The target is a thiamine-binding protein domain-containing protein from Rhizobiaceae: MTFDPLKALANYSQAECSVQFWVEGDAPSLFPSLEEAVIFARDNGAGWKDVEITVHLEREDISYATGKTRMLIETLRRRPT

The starting antibody Fv, with each chain numbered sequentially, is: VH: QVQLQESGPGLVKPSETLSLTCTVSGFSVEEARWHWVRQAPGKGLEWLGVIHDPENTMYNTPFTSRLTISVDTSKNQFSLKLSSVTAADTAVYYCARLRDLYLAHWGQGTLVTVSS VL: EIVLTQSPDFQSVTPKEKVTITCRASQSVESFLHWYQQKPDQSPKLLIKHGTTLQSGIPSRFSGSGSGTDFTLTINSLEAEDAATYYCQQNYSLRSTFGQGTKLEIK

Co-folded model of the target and the binder:
């Protein structure tokens, strides 16, 4: 199954998400949507490296690491505002 | 539906490398954080480290020079290697999956004894 | 490192009594503190997540309270099957830590 970042952004527009930078001493930040989490990761990281975004669902979590976070960030650049 | 199973040798000689594998079923190893935790006989739980992918790992400070955690996506597994072992490394080793910032799924544990 | 200190280390308890176990963190972990029960020769089992939320399938005699640095696990009307070791755990930091454990025995 190929990851679809546009579908993910749409599917999780009202899901709580967290952003975790994989650096010593950093703590997770919470957001009410995947889009807000991706914006925060884009604006506060050194790009998509060392950043993880997790979607918190009632029965499961879905975590996006380096490659998928890159795809999410790039997808926001291409989407009309 | 997520299941984790530890495997590897139950006996390791001092100074050698302890190597364990956790086989994951019911979930993609690429989509979560995976932890190793150990417990020496009669002692408490000791967190060893966490991996999401090869670039996102973190180790408990005393183990940074001896511990390697890795992921094999083709086998849906993650593994632990602990070098230069001593009797103090005798423990039950658990693999676990993080969900919603708690350790939701645990393997059954495997005892590894370090003995001559 | 975030140190979790549990109290007491050990308690011998009469059935039907209330038991309170505390966990103090060396710095705020917000709500990212969880409680596990471990019986002999078993994997740890989640009881309480995020300080206060009872895990599905856990008896209602278990409850959790607190946030930040001070957390409490309460067992109302202890049953014999509750004899176990209890651990708190934080995942506020990527370097997760466990408390040292609290062993409960039945008198």
């Amino acid at each position: 199954m190929t990851f679809d970042p546009l579908k993910a952004l749409a599917n999780y527009s009202q899901a709580e998400c967290s952003v975790q930078f994989w650096v010593e001493g950093d703590a997770p930040s919470l957001f009410p949507s995947l889009e807000e989490a991706v914006i925060f990761a884009r604006d506060n990281g050194a790009g998509w490296k060392d950043v993880e975004i997790t979607v918190h669902l009632e029965r499961e979590d879905i975590s996006y690491a380096t490659g998928k976070t890159r795809m999410l960030i790039e997808t926001l650049r291409r989407r009309p505002t | 539906q997520v299941q984790l199973q530890e495997s590897g040798p139950g006996l390791v000689k001092p100074s050698e490398t302890l190597s364990l594998t956790c086989t994951v079923s019911g979930f993609s190893v690429e989509e979560a954080r995976w932890h190793w935790v150990r417990q020496a006989p009669g002692k408490g739980l000791e967190w060893l480290g966490v991996i999401h992918d090869p670039e996102n790992t973190m180790y408990n400070t005393p183990f940074t020079s001896r511990l390697t955690i890795s992921v094999d996506t083709s086998k849906n597994q993650f593994s632990l290697k602990l070098s230069s072992v001593t009797a103090a490394d005798t423990a039950v080793y658990y693999c676990a999956r993080l969900r919603d910032l708690y350790l939701a799924h645990w393997g059954q544990g495997t005892l590894v004894t370090v003995s001559s | 490192e975030i140190v979790l200190t549990q109290s007491p280390d050990f308690q011998s308890v009469t059935p039907k009594e209330k038991v309170t176990i505390t966990c103090r963190a060396s710095q705020s972990v917000e709500s990212f503190l969880h409680w596990y029960q471990q019986k002999p020769d078993q994997s740890p089992k989640l009881l309480i997540k995020h300080g206060t939320t009872l895990q599905s399938g856990i008896p209602s005699r278990f409850s959790g309270s607190g946030s930040g640095t001070d957390f409490t696990l309460t067992i109302n009307s202890l049953e014999a099957e509750d004899a176990a070791t209890y651990y708190c755990q934080q995942n506020y930091s990527l370097r997760s830590t466990f408390g040292q454990g609290t062993k409960l025995e039945i008198k």

All structures and binding effects described here are predicted by computation, not measured in a laboratory.

The first variant carries light Arg95Asp. The original arginine, in CDR-L3, lies against target Glu24 and forms a salt bridge with it. Compared with the starting design, the variant ranks lower for predicted binding. No reliable pose emerges, but the likely cause is repulsion where opposite charges had been paired. The starting sequence remains the working design.

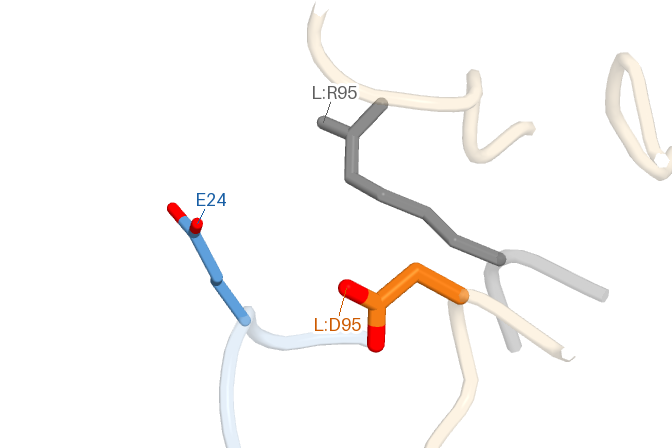
Light Arg95Asp beside target Glu24, with the old side chain gray, the new one orange and the target blue. Dashes in these pictures mark polar contacts in a single prediction; the discussion ignores those that don't recur across predictions.

The next variant combines heavy Arg33Ser and Ile51Phe. Arg33, in CDR-H1, rests on target Trp22 and pairs with target Glu52, while Ile51, in CDR-H2, only grazes that tryptophan. With these mutations, the modelled interaction is weaker than the working design's, and both are dropped. The pose is uncertain. Serine cannot supply the salt bridge, though the bulkier phenylalanine may also contribute.

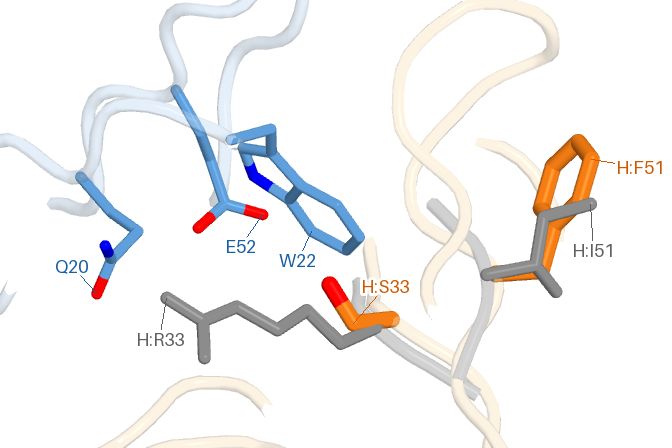
Heavy Arg33Ser and Ile51Phe, overlaid on the earlier pose, with target Gln20, Trp22 and Glu52.

Heavy Arg33Tyr, Asn56Leu and Asp100Ser come together. Arg33 pairs with target Glu52, Asn56 in CDR-H2 touches target Trp22, and Asp100 in CDR-H3 hydrogen-bonds through its backbone to target Asp61, despite their like charges. Predicted binding worsens, so the working design stands. There is no dependable pose to interpret, although losing the arginine's charge is again a plausible cause.

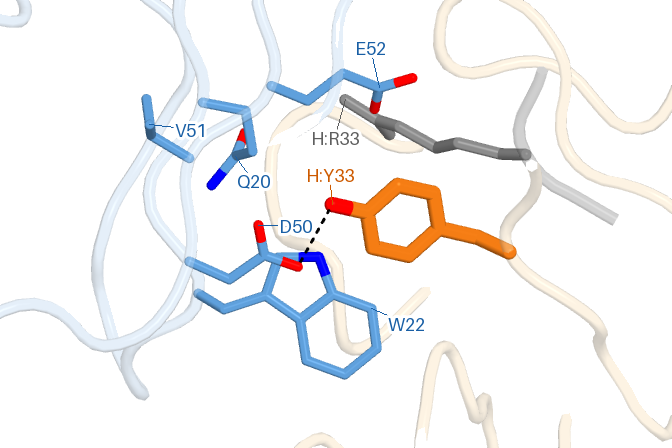
Heavy Arg33Tyr with target Gln20, Trp22, Asp50, Val51 and Glu52.

Another variant joins heavy Glu31Asp, Thr57Lys and Asp100Leu. Glu31, in CDR-H1, shares a backbone hydrogen bond with target Ser63 and a salt bridge with target Lys68. Thr57, in CDR-H2, brushes target Trp22, and Asp100 sits by target Asp61. Against the working design, this variant ranks higher for predicted binding, and all three mutations are kept.

Heavy Asp31 retains both interactions and also meets target Ile62, while heavy Lys57 stays peripheral. Heavy Leu100 keeps the backbone bond and packs against target His56, and heavy Arg99 gains a salt bridge to target Asp61. Removing a negative charge beside that aspartate probably helps, but this variant alone cannot assign credit.

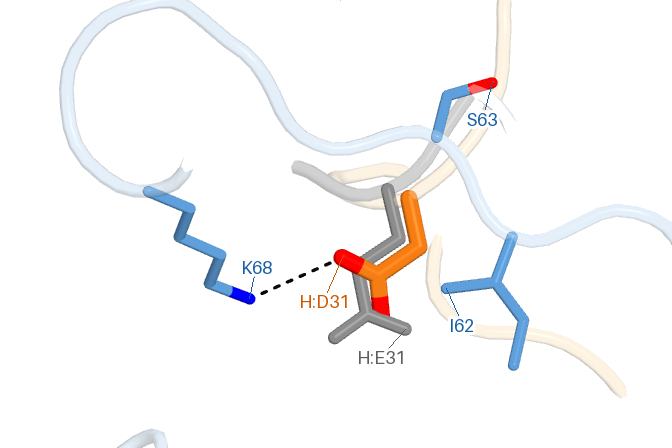
Heavy Glu31Asp with target Ile62, Ser63 and Lys68.

Heavy Leu100Asp returns aspartate to the position where leucine touches target His56. Carrying it, the binder is expected to interact more weakly than the working design. The backbone bond survives, but the histidine contact and the bridge from heavy Arg99 to target Asp61 disappear. This isolates a benefit of leucine, probably from nonpolar packing and reduced repulsion, and leucine stays.

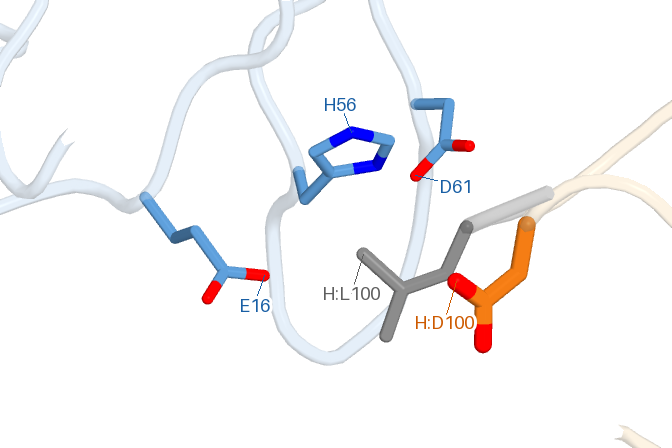
Heavy Leu100Asp with target Glu16, His56 and Asp61.

Heavy Arg33Asn and Val50Phe alter two residues that lie against target Trp22: the arginine paired with target Glu52 and a valine in CDR-H2. Here computed binding worsens sharply, and neither is retained. The complex cannot be placed reliably. A lost salt bridge, crowding of the tryptophan, or both could be responsible.

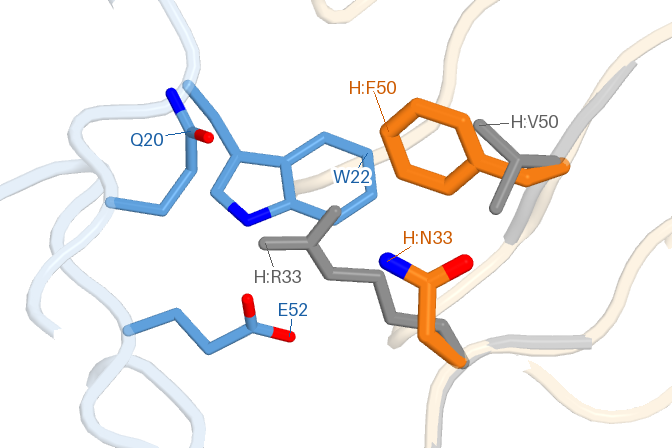
Heavy Arg33Asn and Val50Phe, overlaid on the earlier pose, with target Gln20, Trp22 and Glu52.

Next come heavy His52Arg and light Leu94Phe. The CDR-H2 histidine contacts target Trp22, Tyr64 and Ala65 and hydrogen-bonds to target Glu52 and the Ser63 backbone. The CDR-L3 leucine touches target Gln20 and Trp22. The variant outranks the working design for predicted binding and replaces it.

Heavy Arg52 forms a salt bridge with target Glu52 and bonds to both backbone and side chain of target Ser63. Light Phe94 extends its packing to target Phe21. Heavy Arg33 and Asn56 gain hydrogen bonds to target Gln20 and Asp50, respectively, while heavy Asp31 loses its backbone bond and salt bridge. Charge pairing and a broader aromatic surface may each contribute.

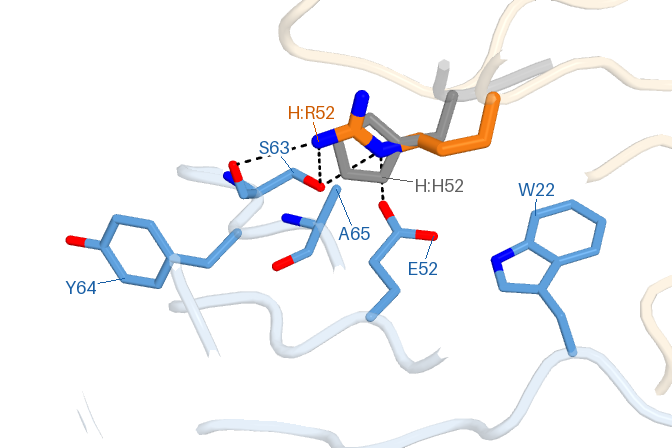
Heavy His52Arg with target Trp22, Glu52, Ser63, Tyr64 and Ala65.

Light Phe32Arg replaces a CDR-L1 ring resting on target Pro28 and Leu30. With this mutation, the modelled interaction is stronger than the working design's, and it is carried forward. Arginine still lies against the proline and adds a hydrogen bond to its backbone. Light Ser93 also engages target Gln20, Gly25 and Asp26. These gains apparently outweigh the packing lost at target Leu30, between heavy Val50 and target Trp22, and between heavy Met58 and target Val23.

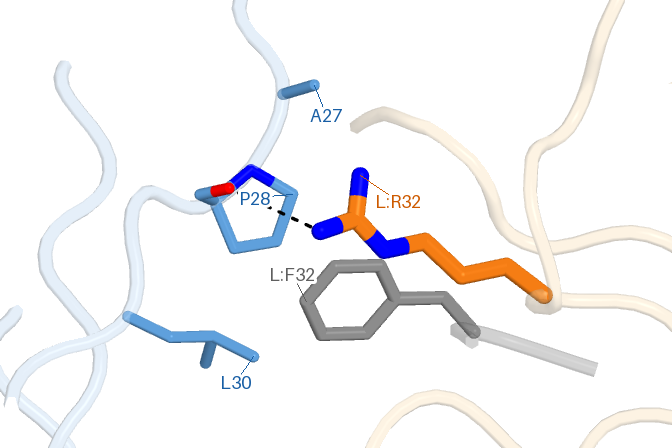
Light Phe32Arg with target Ala27, Pro28 and Leu30.

Heavy Asp31Tyr is paired with heavy Asn56Trp. Asp31 now scarcely reaches target Ser63, whereas Asn56 touches target Trp22 and hydrogen-bonds to target Asp50. Predicted binding worsens greatly, and the pair is discarded. No trustworthy pose results. Tryptophan may fit poorly in a small polar residue's place, but the tyrosine's effect cannot be separated.

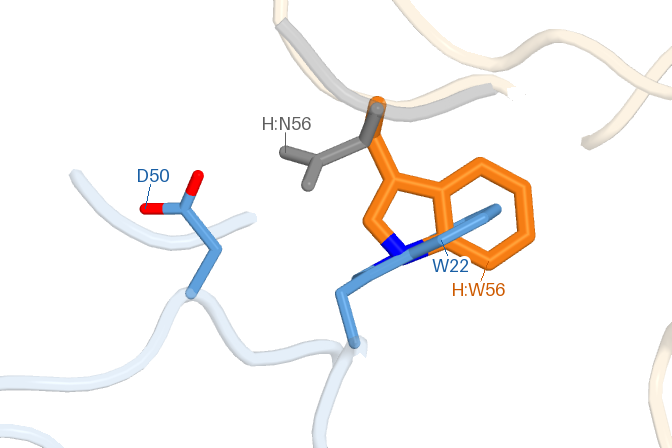
Heavy Asn56Trp, overlaid on the earlier pose, with target Trp22 and Asp50.

Heavy Arg33Lys, heavy Asn56Arg and light Arg95Leu change the partners of target Glu52, Asp50 and Glu24, respectively. Benchmarked against the working design, the variant ranks far lower for computed binding and is set aside. Its pose is unresolved. Leucine cannot form a salt bridge, and the other substitutions may disturb hydrogen-bond geometry even though their charges suit acidic partners.

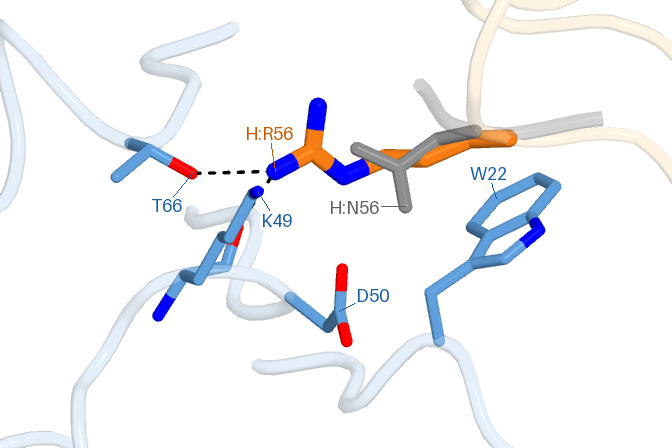
Heavy Asn56Arg with target Trp22, Lys49, Asp50 and Thr66.

Light Arg32Lys exchanges the arginine bonded to the backbone of target Pro28 for another positive residue. Carrying lysine, the binder forms a much weaker predicted interaction, so arginine stays. Packing against the proline persists, but the hydrogen bond is lost, as is the bond from light Ser93 to target Gln20. Arginine's reach and hydrogen-bonding geometry seem to matter beyond its charge.

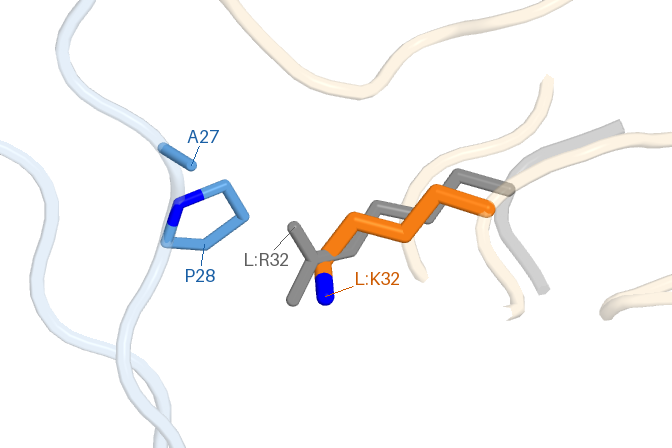
Light Arg32Lys with target Ala27 and Pro28.

Light Arg32Tyr, Phe94Leu and Arg95Leu change the residues that meet target Pro28, Gln20 through Trp22, and Glu24, respectively. Modelled binding worsens markedly, and none is kept. Tyrosine touches the proline without a hydrogen bond, light Leu94 misses target Phe21, and light Leu95 gives up the salt bridge. Any of these losses could contribute.

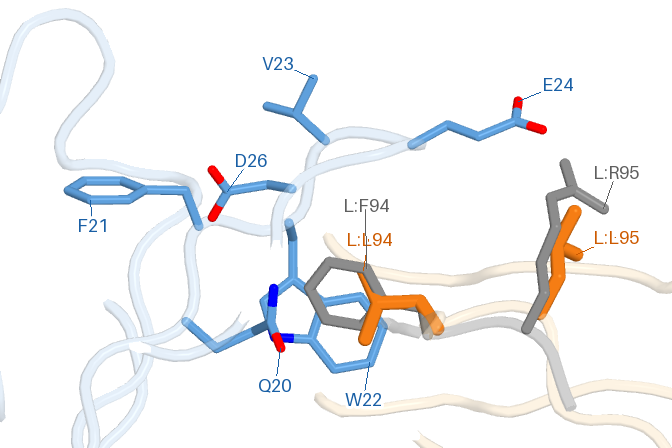
Light Phe94Leu and Arg95Leu with target Gln20 through Glu24 and Asp26.

Heavy Arg52His restores histidine where arginine engages target Trp22, Glu52 and Ser63. Relative to the working design, the variant ranks far lower for predicted binding. Histidine hydrogen-bonds to the glutamate without a salt bridge, and heavy Asn56 and light Ser93 lose bonds to target Asp50 and Gln20. Heavy Asp31 recovers its earlier contacts, but these do not compensate. Arginine therefore matters in its own right, probably through its charge, and is retained.

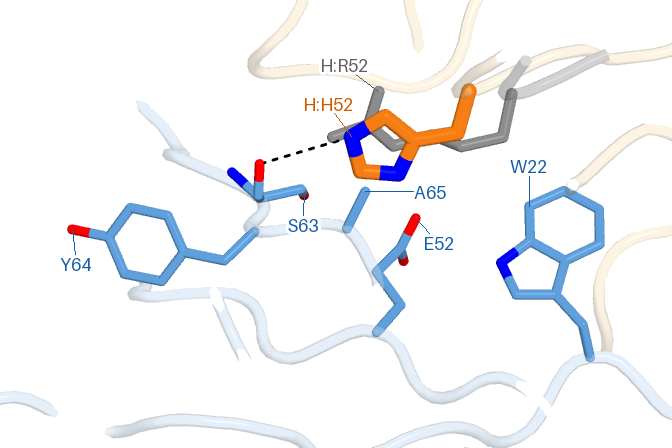
Heavy Arg52His with target Trp22, Glu52, Ser63, Tyr64 and Ala65.

Light Arg32Lys and Phe94Leu together alter the contacts with target Pro28 and Gln20 through Trp22. With both, the computed interaction is far weaker than that of the working design, which stands. Lysine makes no lasting contact, and leucine again misses target Phe21. Because the lysine alone is already very costly, the leucine's share remains unknown.

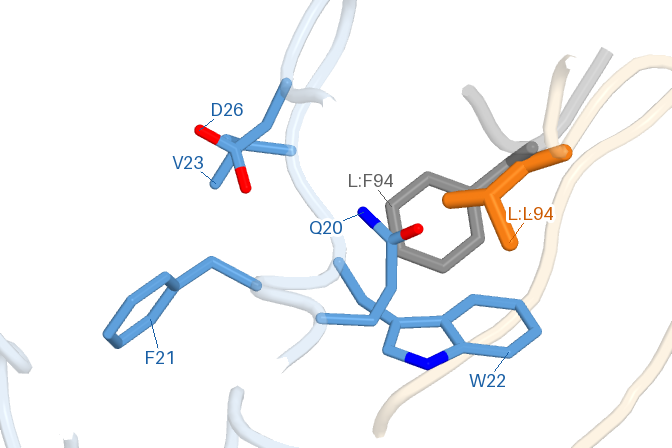
Light Phe94Leu with target Gln20 through Val23 and Asp26.

Light Arg32Tyr, Phe94Ile and Arg95Leu again replace the partners of target Pro28, Gln20 through Trp22, and Glu24. Predicted binding falls steeply, and the variant is dropped. Like leucine, isoleucine touches target Gln20 and Trp22 but not Phe21. The hydrogen bond to the proline and the bridge to the glutamate also vanish, so the cause may be shared.

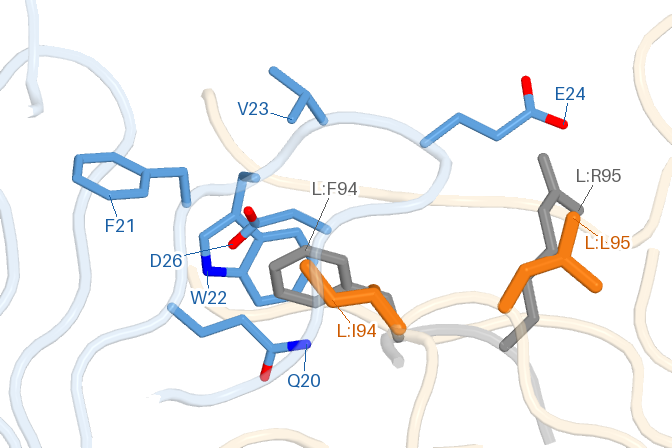
Light Phe94Ile and Arg95Leu with target Gln20 through Glu24 and Asp26.

Heavy Asp53Ile changes a CDR-H2 residue that only skims target Ala65. Set against the working design, the variant ranks lower for predicted binding and is not adopted. Isoleucine finds no stable contact, so direct interactions explain little. Neighboring heavy Arg52 loses its bond to the target Ser63 backbone, and heavy Arg97 its bridge to target Glu60, suggesting that aspartate helps position the loops.

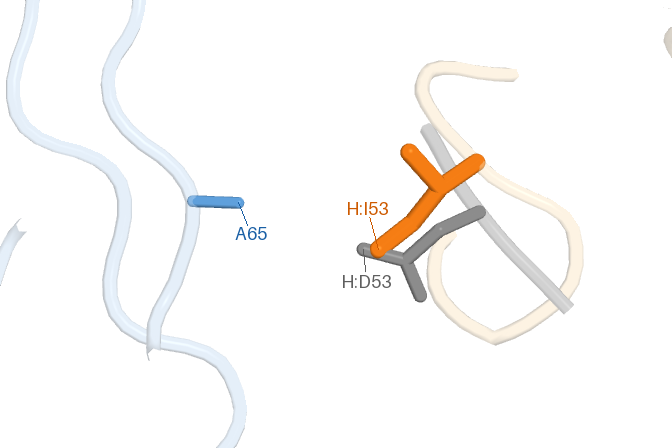
Heavy Asp53Ile with target Ala65.

The best design carries heavy Glu31Asp, His52Arg, Thr57Lys and Asp100Leu with light Phe32Arg and Leu94Phe. It ranks far above the start for predicted binding, and its interface is modelled with confidence.

Its sequence is: VH: QVQLQESGPGLVKPSETLSLTCTVSGFSVEDARWHWVRQAPGKGLEWLGVIRDPENKMYNTPFTSRLTISVDTSKNQFSLKLSSVTAADTAVYYCARLRLLYLAHWGQGTLVTVSS VL: EIVLTQSPDFQSVTPKEKVTITCRASQSVESRLHWYQQKPDQSPKLLIKHGTTLQSGIPSRFSGSGSGTDFTLTINSLEAEDAATYYCQQNYSFRSTFGQGTKLEIK

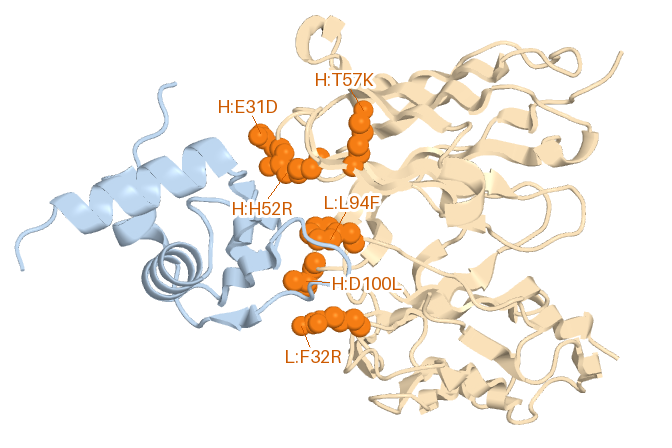
The final complex, with the target pale blue, the binder pale orange and side chains that differ from the start as orange spheres.

Against this target, the predictions favor arginines facing acidic residues: heavy Arg33 and Arg52 at target Glu52, heavy Arg97 and Arg99 at target Glu60 and Asp61, and light Arg95 at target Glu24. They also favor light Arg32 bonding to the target Pro28 backbone and nonpolar heavy Leu100 against target His56. Single mutations support heavy Arg52 and Leu100 and light Arg32 and Arg95, along with heavy Asp53 at the interface's edge.

The case for heavy Arg33, a small polar heavy Asn56 by target Asp50, and an aromatic light Phe94 across target Gln20 through Trp22 rests on contacts and combined mutations. That for heavy Arg97 and Arg99 rests on contacts alone. The predictions disfavor acidic side chains beside target Glu24 or Asp61, lysine as a stand-in for light Arg32 and, more tentatively, bulky rings at heavy positions 50 and 56.